# Nanobody edits against a DUF4160 domain-containing protein

Target, a DUF4160 domain-containing protein: MPQILRIGPYTIYFWSNENNPLEPIHVHIAEGTPSENATKIWITSTGKTLLSNNSSHIPDRILRKIMRIIESNSAAIIEKWINQFGEIRYFC

Starting nanobody: EVQLLESGGGEVQPGGSLRLSCAASGFTFSIYVMSWYRQAPGKQREWVSTILSDGHTKYAESVKGRFTISRDNAKNTLYLQMSSLRAEDTAVYYCAKLKFFYPNSYGDSAVDYWGQGTLVTVKP

Structure prediction before any mutation:
Amino acid sequence: MPQILRIGPYTIYFWSNENNPLEPIHVHIAEGTPSENATKIWITSTGKTLLSNNSSHIPDRILRKIMRIIESNSAAIIEKWINQFGEIRYFC
Amino acid sequence: EVQLLESGGGEVQPGGSLRLSCAASGFTFSIYVMSWYRQAPGKQREWVSTILSDGHTKYAESVKGRFTISRDNAKNTLYLQMSSLRAEDTAVYYCAKLKFFYPNSYGDSAVDYWGQGTLVTVKP
Repeated sequence: MPQILRIGPYTIYFWSNENNPLEPIHVHIAEGTPSENATKIWITSTGKTLLSNNSSHIPDRILRKIMRIIESNSAAIIEKWINQFGEIRYFC
Repeated sequence: EVQLLESGGGEVQPGGSLRLSCAASGFTFSIYVMSWYRQAPGKQREWVSTILSDGHTKYAESVKGRFTISRDNAKNTLYLQMSSLRAEDTAVYYCAKLKFFYPNSYGDSAVDYWGQGTLVTVKP
């Protein structure tokens, strides 16, 4: 499981086994240990973020800040995704 | 506390136009997917249109080419521009804040909060 970023108590990551079928590029945000019910963020083809769900119940103000940090790191996240899966699709 | 306040409904002749607005407060508007739904008398509430936080839009087939959804994140306001209105567009229109967003999942179960609704009547 590639850990992309850590922002205070929050871990930003994607699962290394998400290639059957491969979803559009996304990351999860969890406080502490990664879980199945973590907040999910789509990364768009222009390097922006789109909230899929906030299952971790991260306060809005914190979530917005994390989403902006993910956007600032989108190129690195995209590179790690391609290294892991060999291909990429975007939700939009 | 989340509040969604629709306005702009009214009576219009067939072929006419109306612009609906929804003032949002109590949450960070700019990061959420927002939608319009409508409910005609005696019918179930149905999805009309969705706008993503990055500005991408989706439309029900029945309104494509006639309705335009937009948002102003600086004003925390959602809009629906309706044109070429028909009798079947008569309904109460609801602003909705979604709790989750997946492709092609537009049922009521995705909605976190509803507005009070604004009535649009297209005269026969």

Every structure and outcome here is computed, and none comes from measurement.

## CDR1 and CDR3 at the target's helix and strands

The first mutant combines F27→L and Y32→F in CDR1 with K99→D in CDR3 (numbered sequentially along the chain). It comes out far behind the starting design, which serves as the reference, and cannot be placed reliably on the target. Binder F27 and K99 only graze the target, whereas Y32 rests against target L51 and D60 and hydrogen-bonds to D60. Phenylalanine lacks the hydroxyl for that bond, a plausible cause, though the other edits could contribute.

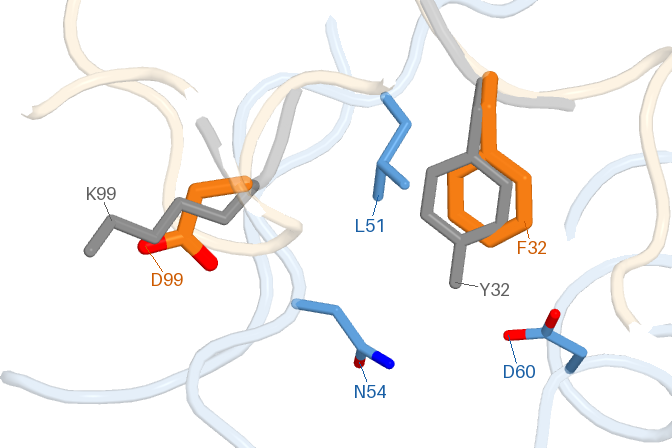
Y32→F and K99→D overlaid on the reference pose, with old side chains gray, new ones orange and target L51, N54 and D60 blue. Here and below, any dashes link polar atoms that lie close in one sampled model; the text goes by what most predictions agree on, which may be fewer bonds.

V33→F in CDR1 with P103→L in CDR3 gives a much poorer predicted binder, with no dependable pose. In the reference, V33 brushes target L50 and L51, and P103 lies against target F91. The larger phenylalanine may not fit, or losing proline's rigidity may loosen the loop.

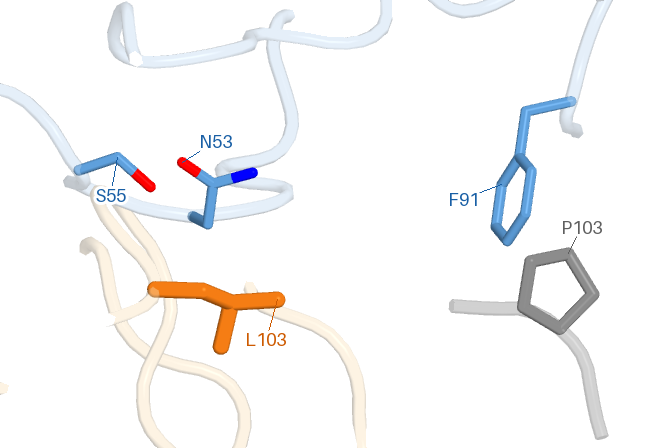
P103→L overlaid on the reference pose near target N53, S55 and F91.

F101→Y, alone in CDR3, falls far behind in the prediction and leaves the placement uncertain. Binder F101 nestles against target L50 and F91 while its backbone hydrogen-bonds to target S52. Tyrosine adds only a hydroxyl, which suggests little room, or no polar partner, beyond the tip of the ring.

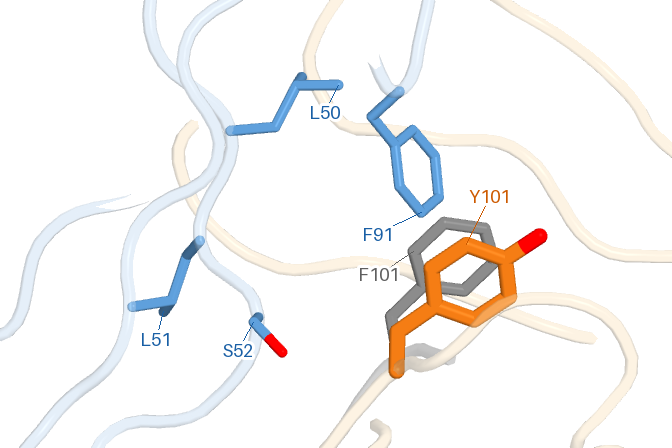
F101→Y beside target L50, L51, S52 and F91.

Pairing D54→N in CDR2 with Y102→E in CDR3 yields a better predicted binder, which becomes the reference. Both old residues make only glancing contact. Binder N54 now leans on target L50, while E102 forms a salt bridge with target K40, lies against W42 and hydrogen-bonds to S52. These gains may outweigh repulsion between binder E102 and the nearby target E23, but neither edit is tested alone.

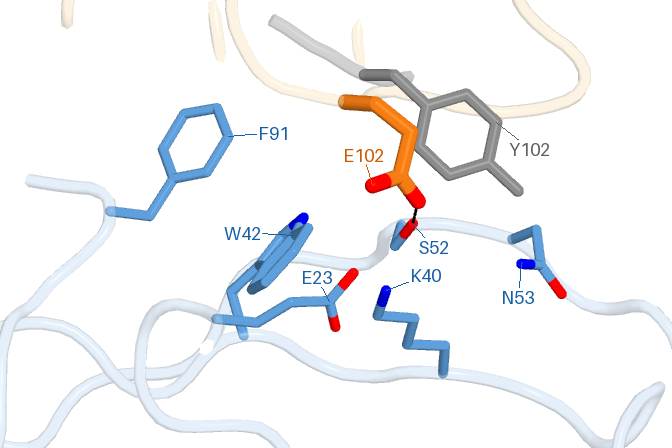
Y102→E among target E23, K40, W42 and S52.

## The D60 helix and the K40 patch

With I31→W in CDR1 and E102→W in CDR3, the mutant drops far behind the new reference and has no clear predicted pose. Binder I31 fits against L63 and R64 on the target helix, where tryptophan may be too bulky. The other tryptophan removes the charge that pairs with target K40, so either edit could be responsible.

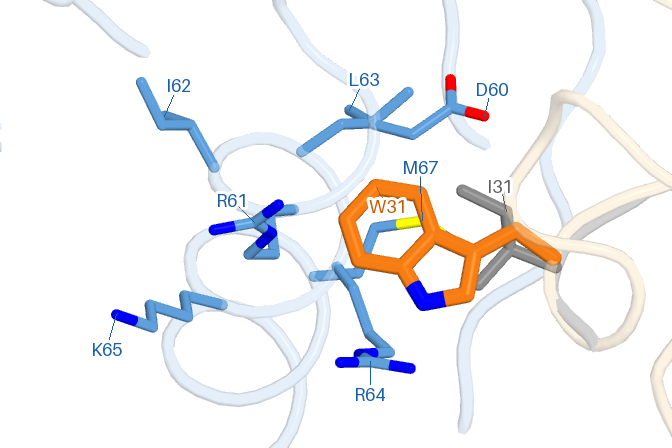
I31→W overlaid on the reference pose near target D60, L63, R64 and M67.

T28→H and Y32→V, both in CDR1, make a far poorer predicted binder whose position is unresolved. Both original residues touch target D60, with T28 hydrogen-bonding through its backbone and Y32 through its side chain. Histidine could keep a backbone bond, but valine has neither tyrosine's reach nor its hydroxyl.

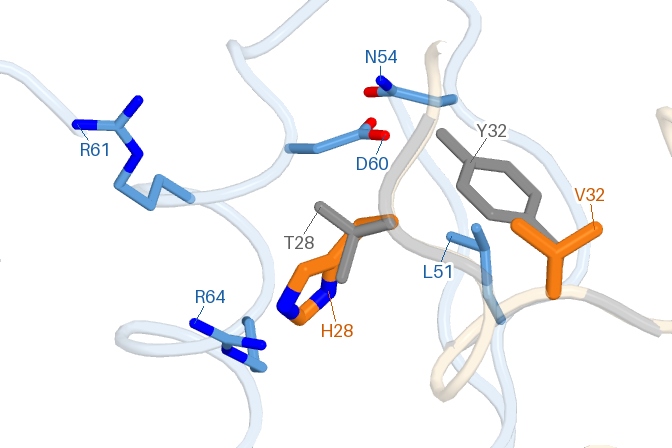
Y32→V and T28→H overlaid on the reference pose near target L51, D60 and R64.

At the same positions, T28→Y with Y32→K also comes out far behind, again without a reliable pose. Lysine might seem a natural partner for target D60, but it cannot offer target L51 a flat ring. Each mutant lacking binder Y32 has fared badly, though always alongside other edits.

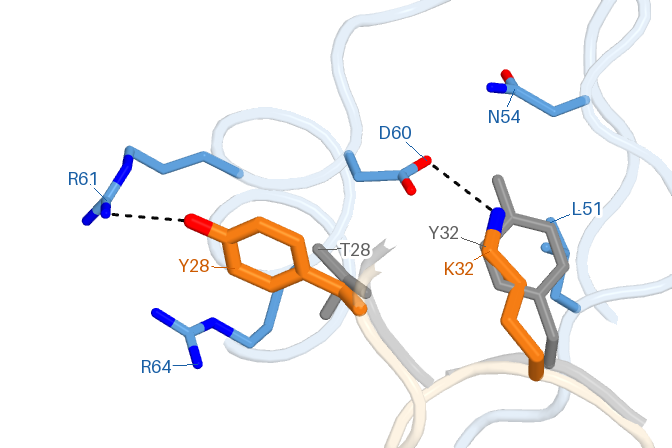
T28→Y and Y32→K beside target L51, D60, R61 and R64.

The CDR3 edits F101→Y, E102→K and A110→T together land far behind in the prediction, with no settled placement. The tyrosine is already unfavorable alone, and lysine replaces the salt bridge to target K40 with a like charge. Binder A110 has no lasting target contact, and its edit cannot be judged in this company.

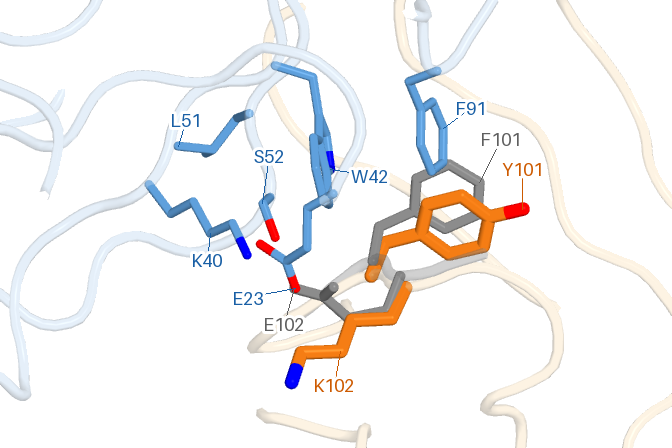
F101→Y and E102→K beside target E23, K40, W42 and F91.

V33→T, a lone CDR1 edit, produces a much poorer predicted binder that lacks a trustworthy pose. Binder V33 only skims target L51, so the contacts do not explain the size of the loss. Since threonine resembles valine in shape but is polar, a nonpolar side chain here may support the nanobody's own loops.

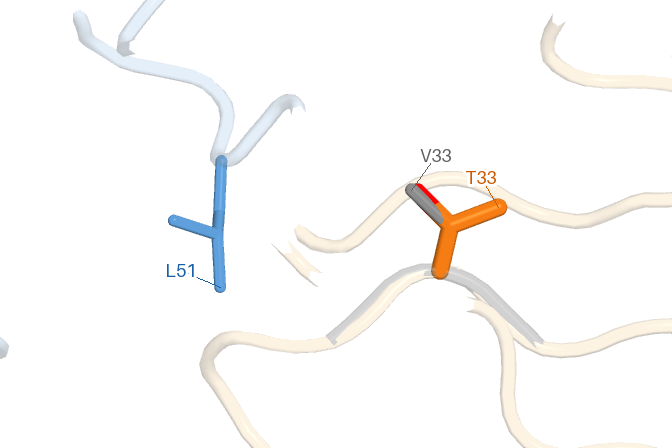
V33→T overlaid on the reference pose near target L51.

Combining T28→I in CDR1 with F100→Y and E102→Y in CDR3 puts the mutant behind the reference, though less severely. Binder I28 keeps the backbone bond to target D60 and adds contact with R61 and R64, while Y100 remains peripheral. Binder Y102 lies against target K40 and W42 and hydrogen-bonds to N53, but the salt bridge and its bond to target S52 are gone. That loss may outweigh the added helix contact.

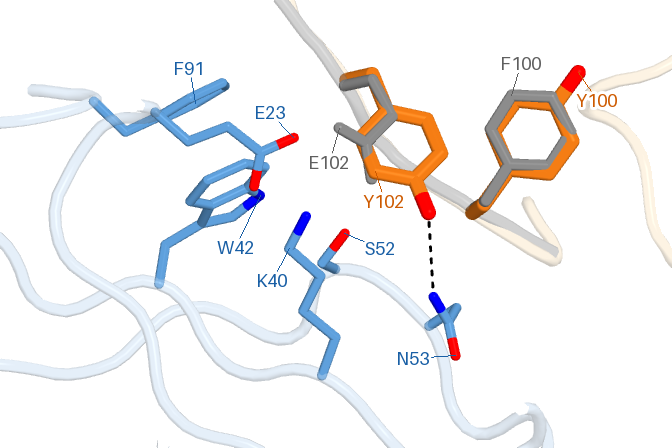
E102→Y and F100→Y beside target K40, W42, S52 and N53.

## The interface rim and the S52 strand

S30→W in CDR1 plus S53→A in CDR2 trails far behind in the prediction, and no clear pose emerges. Both serines sit at the rim, binder S30 near target R64 and binder S53 near target T49 and L50. Such faint contacts explain little, though added bulk or a lost hydroxyl could disturb the loops.

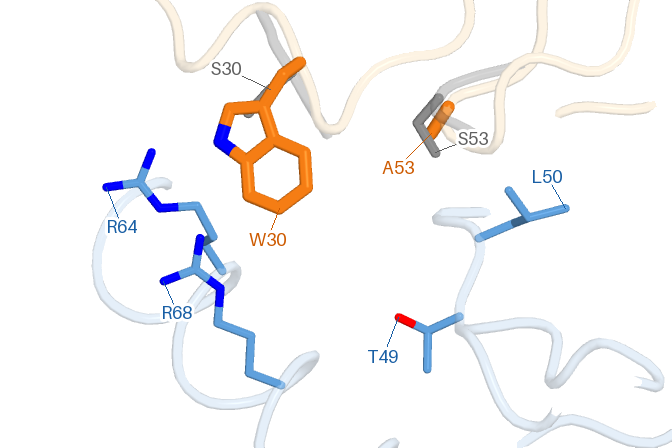
S30→W and S53→A overlaid on the reference pose near target T49, L50, R64 and R68.

A mutant carrying S30→A and I31→F in CDR1 and F101→N in CDR3 is a far poorer predicted binder, of uncertain placement. Alanine alters only a marginal contact with target R64, but phenylalanine puts a broad ring where binder I31 meets target L63 and R64. Asparagine meanwhile removes the ring facing target F91. This mutant cannot separate those effects.

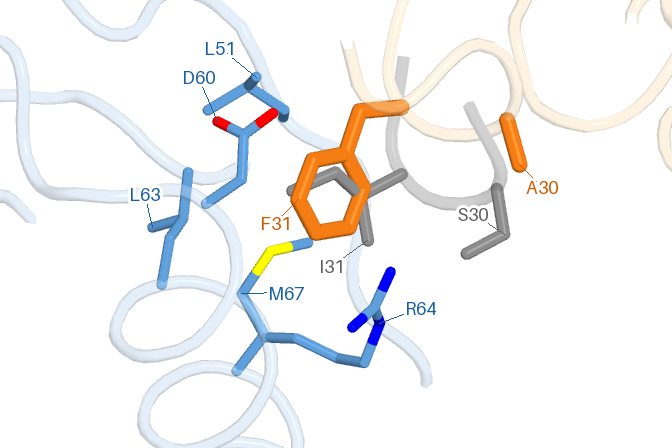
I31→F and S30→A beside target D60, L63, R64 and M67.

T28→L in CDR1, with F101→N and N104→G in CDR3, comes out ahead, and all three edits pass into the reference. Binder L28 keeps the backbone bond to target D60 and also reaches R61 and R64, whose long aliphatic stems suit leucine. Binder N101 retains backbone bonds to target W42 and S52 and still touches F91, while position 104 has no steady contact before or after.

A ring at binder position 101 is therefore dispensable in this setting. That shifts suspicion in the previous mutant toward its CDR1 edits, especially I31→F.

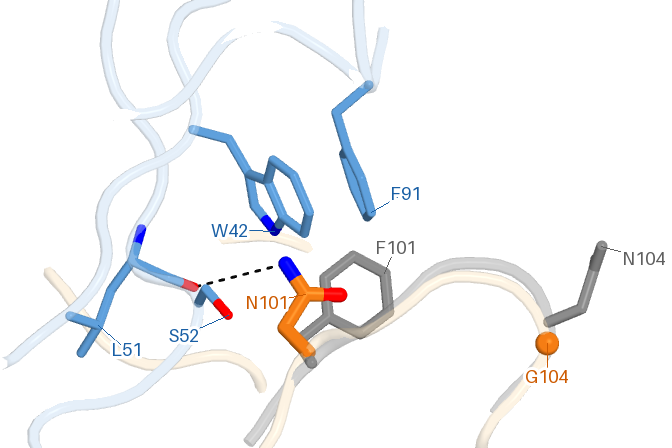
F101→N and N104→G with target W42, L51, S52 and F91.

Changing CDR1 by L28→Y, S30→T and I31→T sends the mutant far behind, with no dependable predicted pose. In the reference, L28 and I31 together cover target D60, R61, L63 and R64, with S30 at the edge. A bulky ring and a smaller, polar threonine may fit this helix less well than the aliphatic pair.

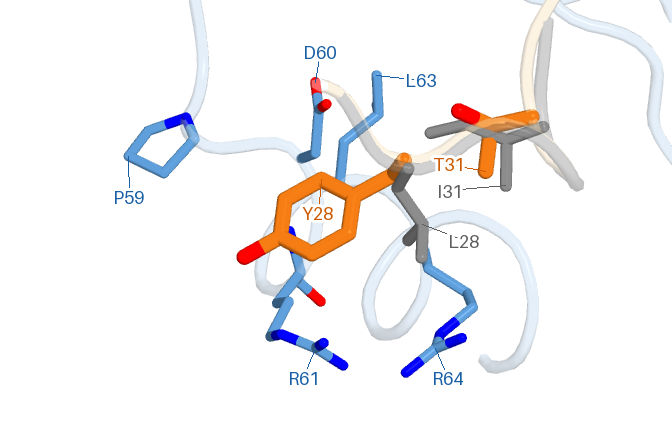
L28→Y and I31→T overlaid on the reference pose near target D60, R61, L63 and R64.

## CDR3 and the margins of the site

S105→D and D108→E in CDR3 give a better predicted binder, and both are carried forward. Neither position holds a steady target contact before or after, so contacts do not account for the gain. A change in loop shape or a longer-range effect of the added negative charge is possible.

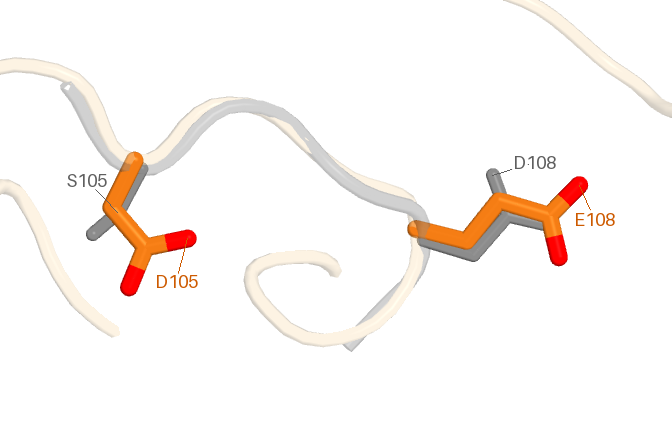
S105→D and D108→E, with no target residue near enough to draw.

On its own, E102→V in CDR3 comes out far behind and loses a reliable pose. Valine can form neither the salt bridge to target K40 nor a side-chain hydrogen bond to S52. Charge is probably only part of the explanation, since designs with tyrosine here retain a pose. Short, branched valine may also lack reach or strain the loop.

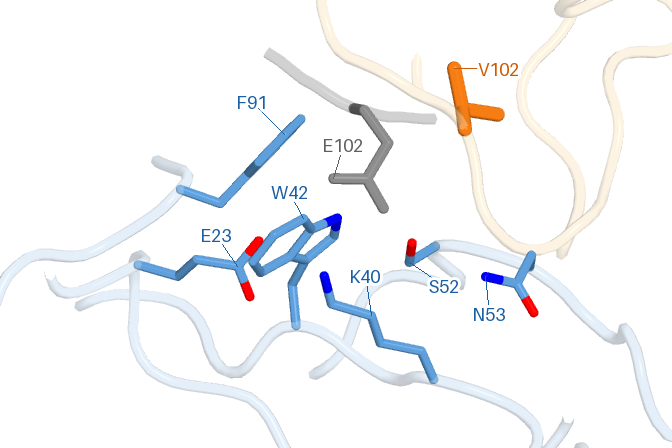
E102→V overlaid on the reference pose near target E23, K40, W42 and S52.

S30→F in CDR1 and N54→L in CDR2 make a much poorer predicted binder. Yet binder F30 now rests on target R64, which serine only grazes, and binder L54 keeps the contact with target L50. The contacts leave this loss unexplained, and they show that more packing need not improve a prediction.

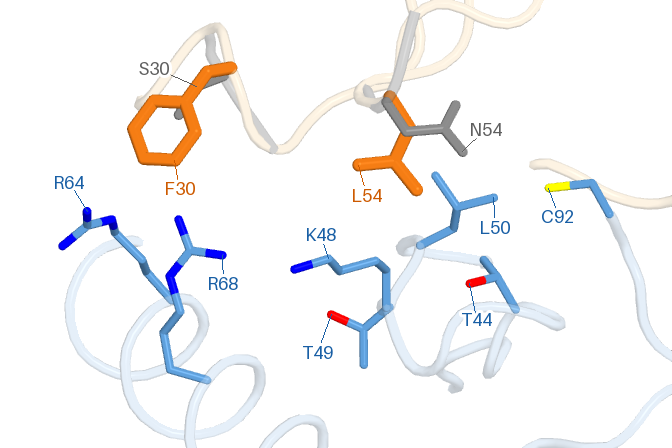
N54→L and S30→F beside target T44, L50, R64 and C92.

A110→T, now alone in CDR3, comes out ahead in the prediction and is kept. Neither alanine nor threonine steadily touches the target, but binder F100 gains packing against target N53, and binder N101 against target S52. The edit may act indirectly by adjusting the loop. Its earlier pairing with F101→Y and E102→K probably hid any benefit.

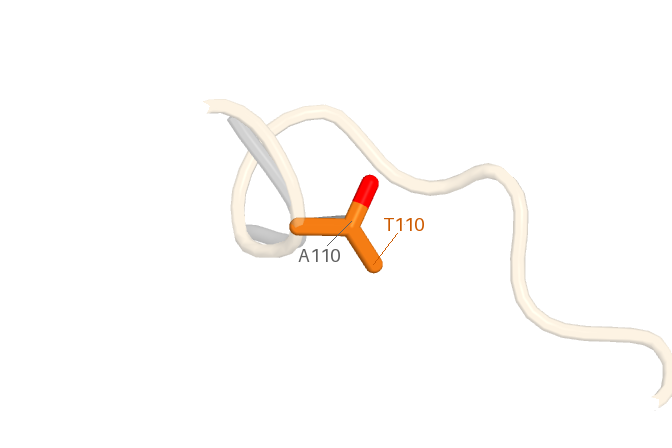
A110→T, with no target residue near enough to draw.

## The interface as a whole

The best design carries T28→L, D54→N, F101→N, Y102→E, N104→G, S105→D, D108→E and A110→T. It comes out far ahead of the start in the prediction, with a confidently modelled interface.

Final nanobody: EVQLLESGGGEVQPGGSLRLSCAASGFLFSIYVMSWYRQAPGKQREWVSTILSNGHTKYAESVKGRFTISRDNAKNTLYLQMSSLRAEDTAVYYCAKLKFNEPGDYGESTVDYWGQGTLVTVKP

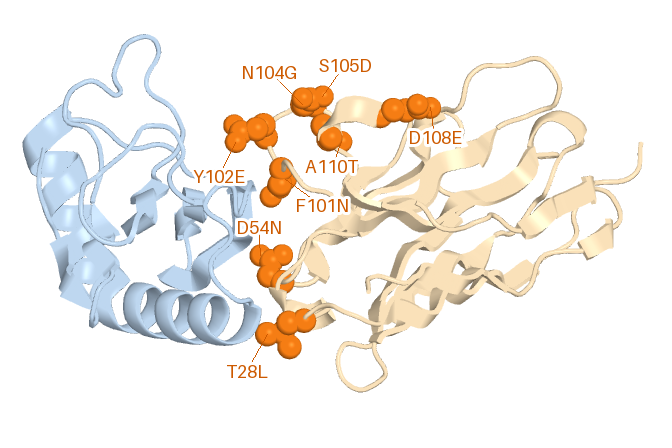
The final complex, with the target pale blue, the binder pale orange and side chains that differ from the start as orange spheres.

At the target helix, the predictions favor aliphatic side chains at binder positions 28 and 31, with tyrosine at 32 to cover target L51 and hydrogen-bond to D60. This evidence comes from combined edits. In CDR2, the favored design sets binder L52 and N54 against target L50, and binder H56 against target C92.

At the target strands, they favor a residue at binder position 101 that preserves backbone pairing with target S52, as asparagine and phenylalanine both do. Glutamate is preferred at 102 for its salt bridge to target K40, with binder P103 lying against target W42 and F91. Away from the contacts, threonine at binder position 110 also helps.

The clearest edits to avoid are tyrosine at binder position 101, valine at 102 and threonine at 33, each predicted to be very costly alone. With less certainty, the predictions also disfavor aromatic side chains at binder positions 30 and 31, and replacing Y32 or P103.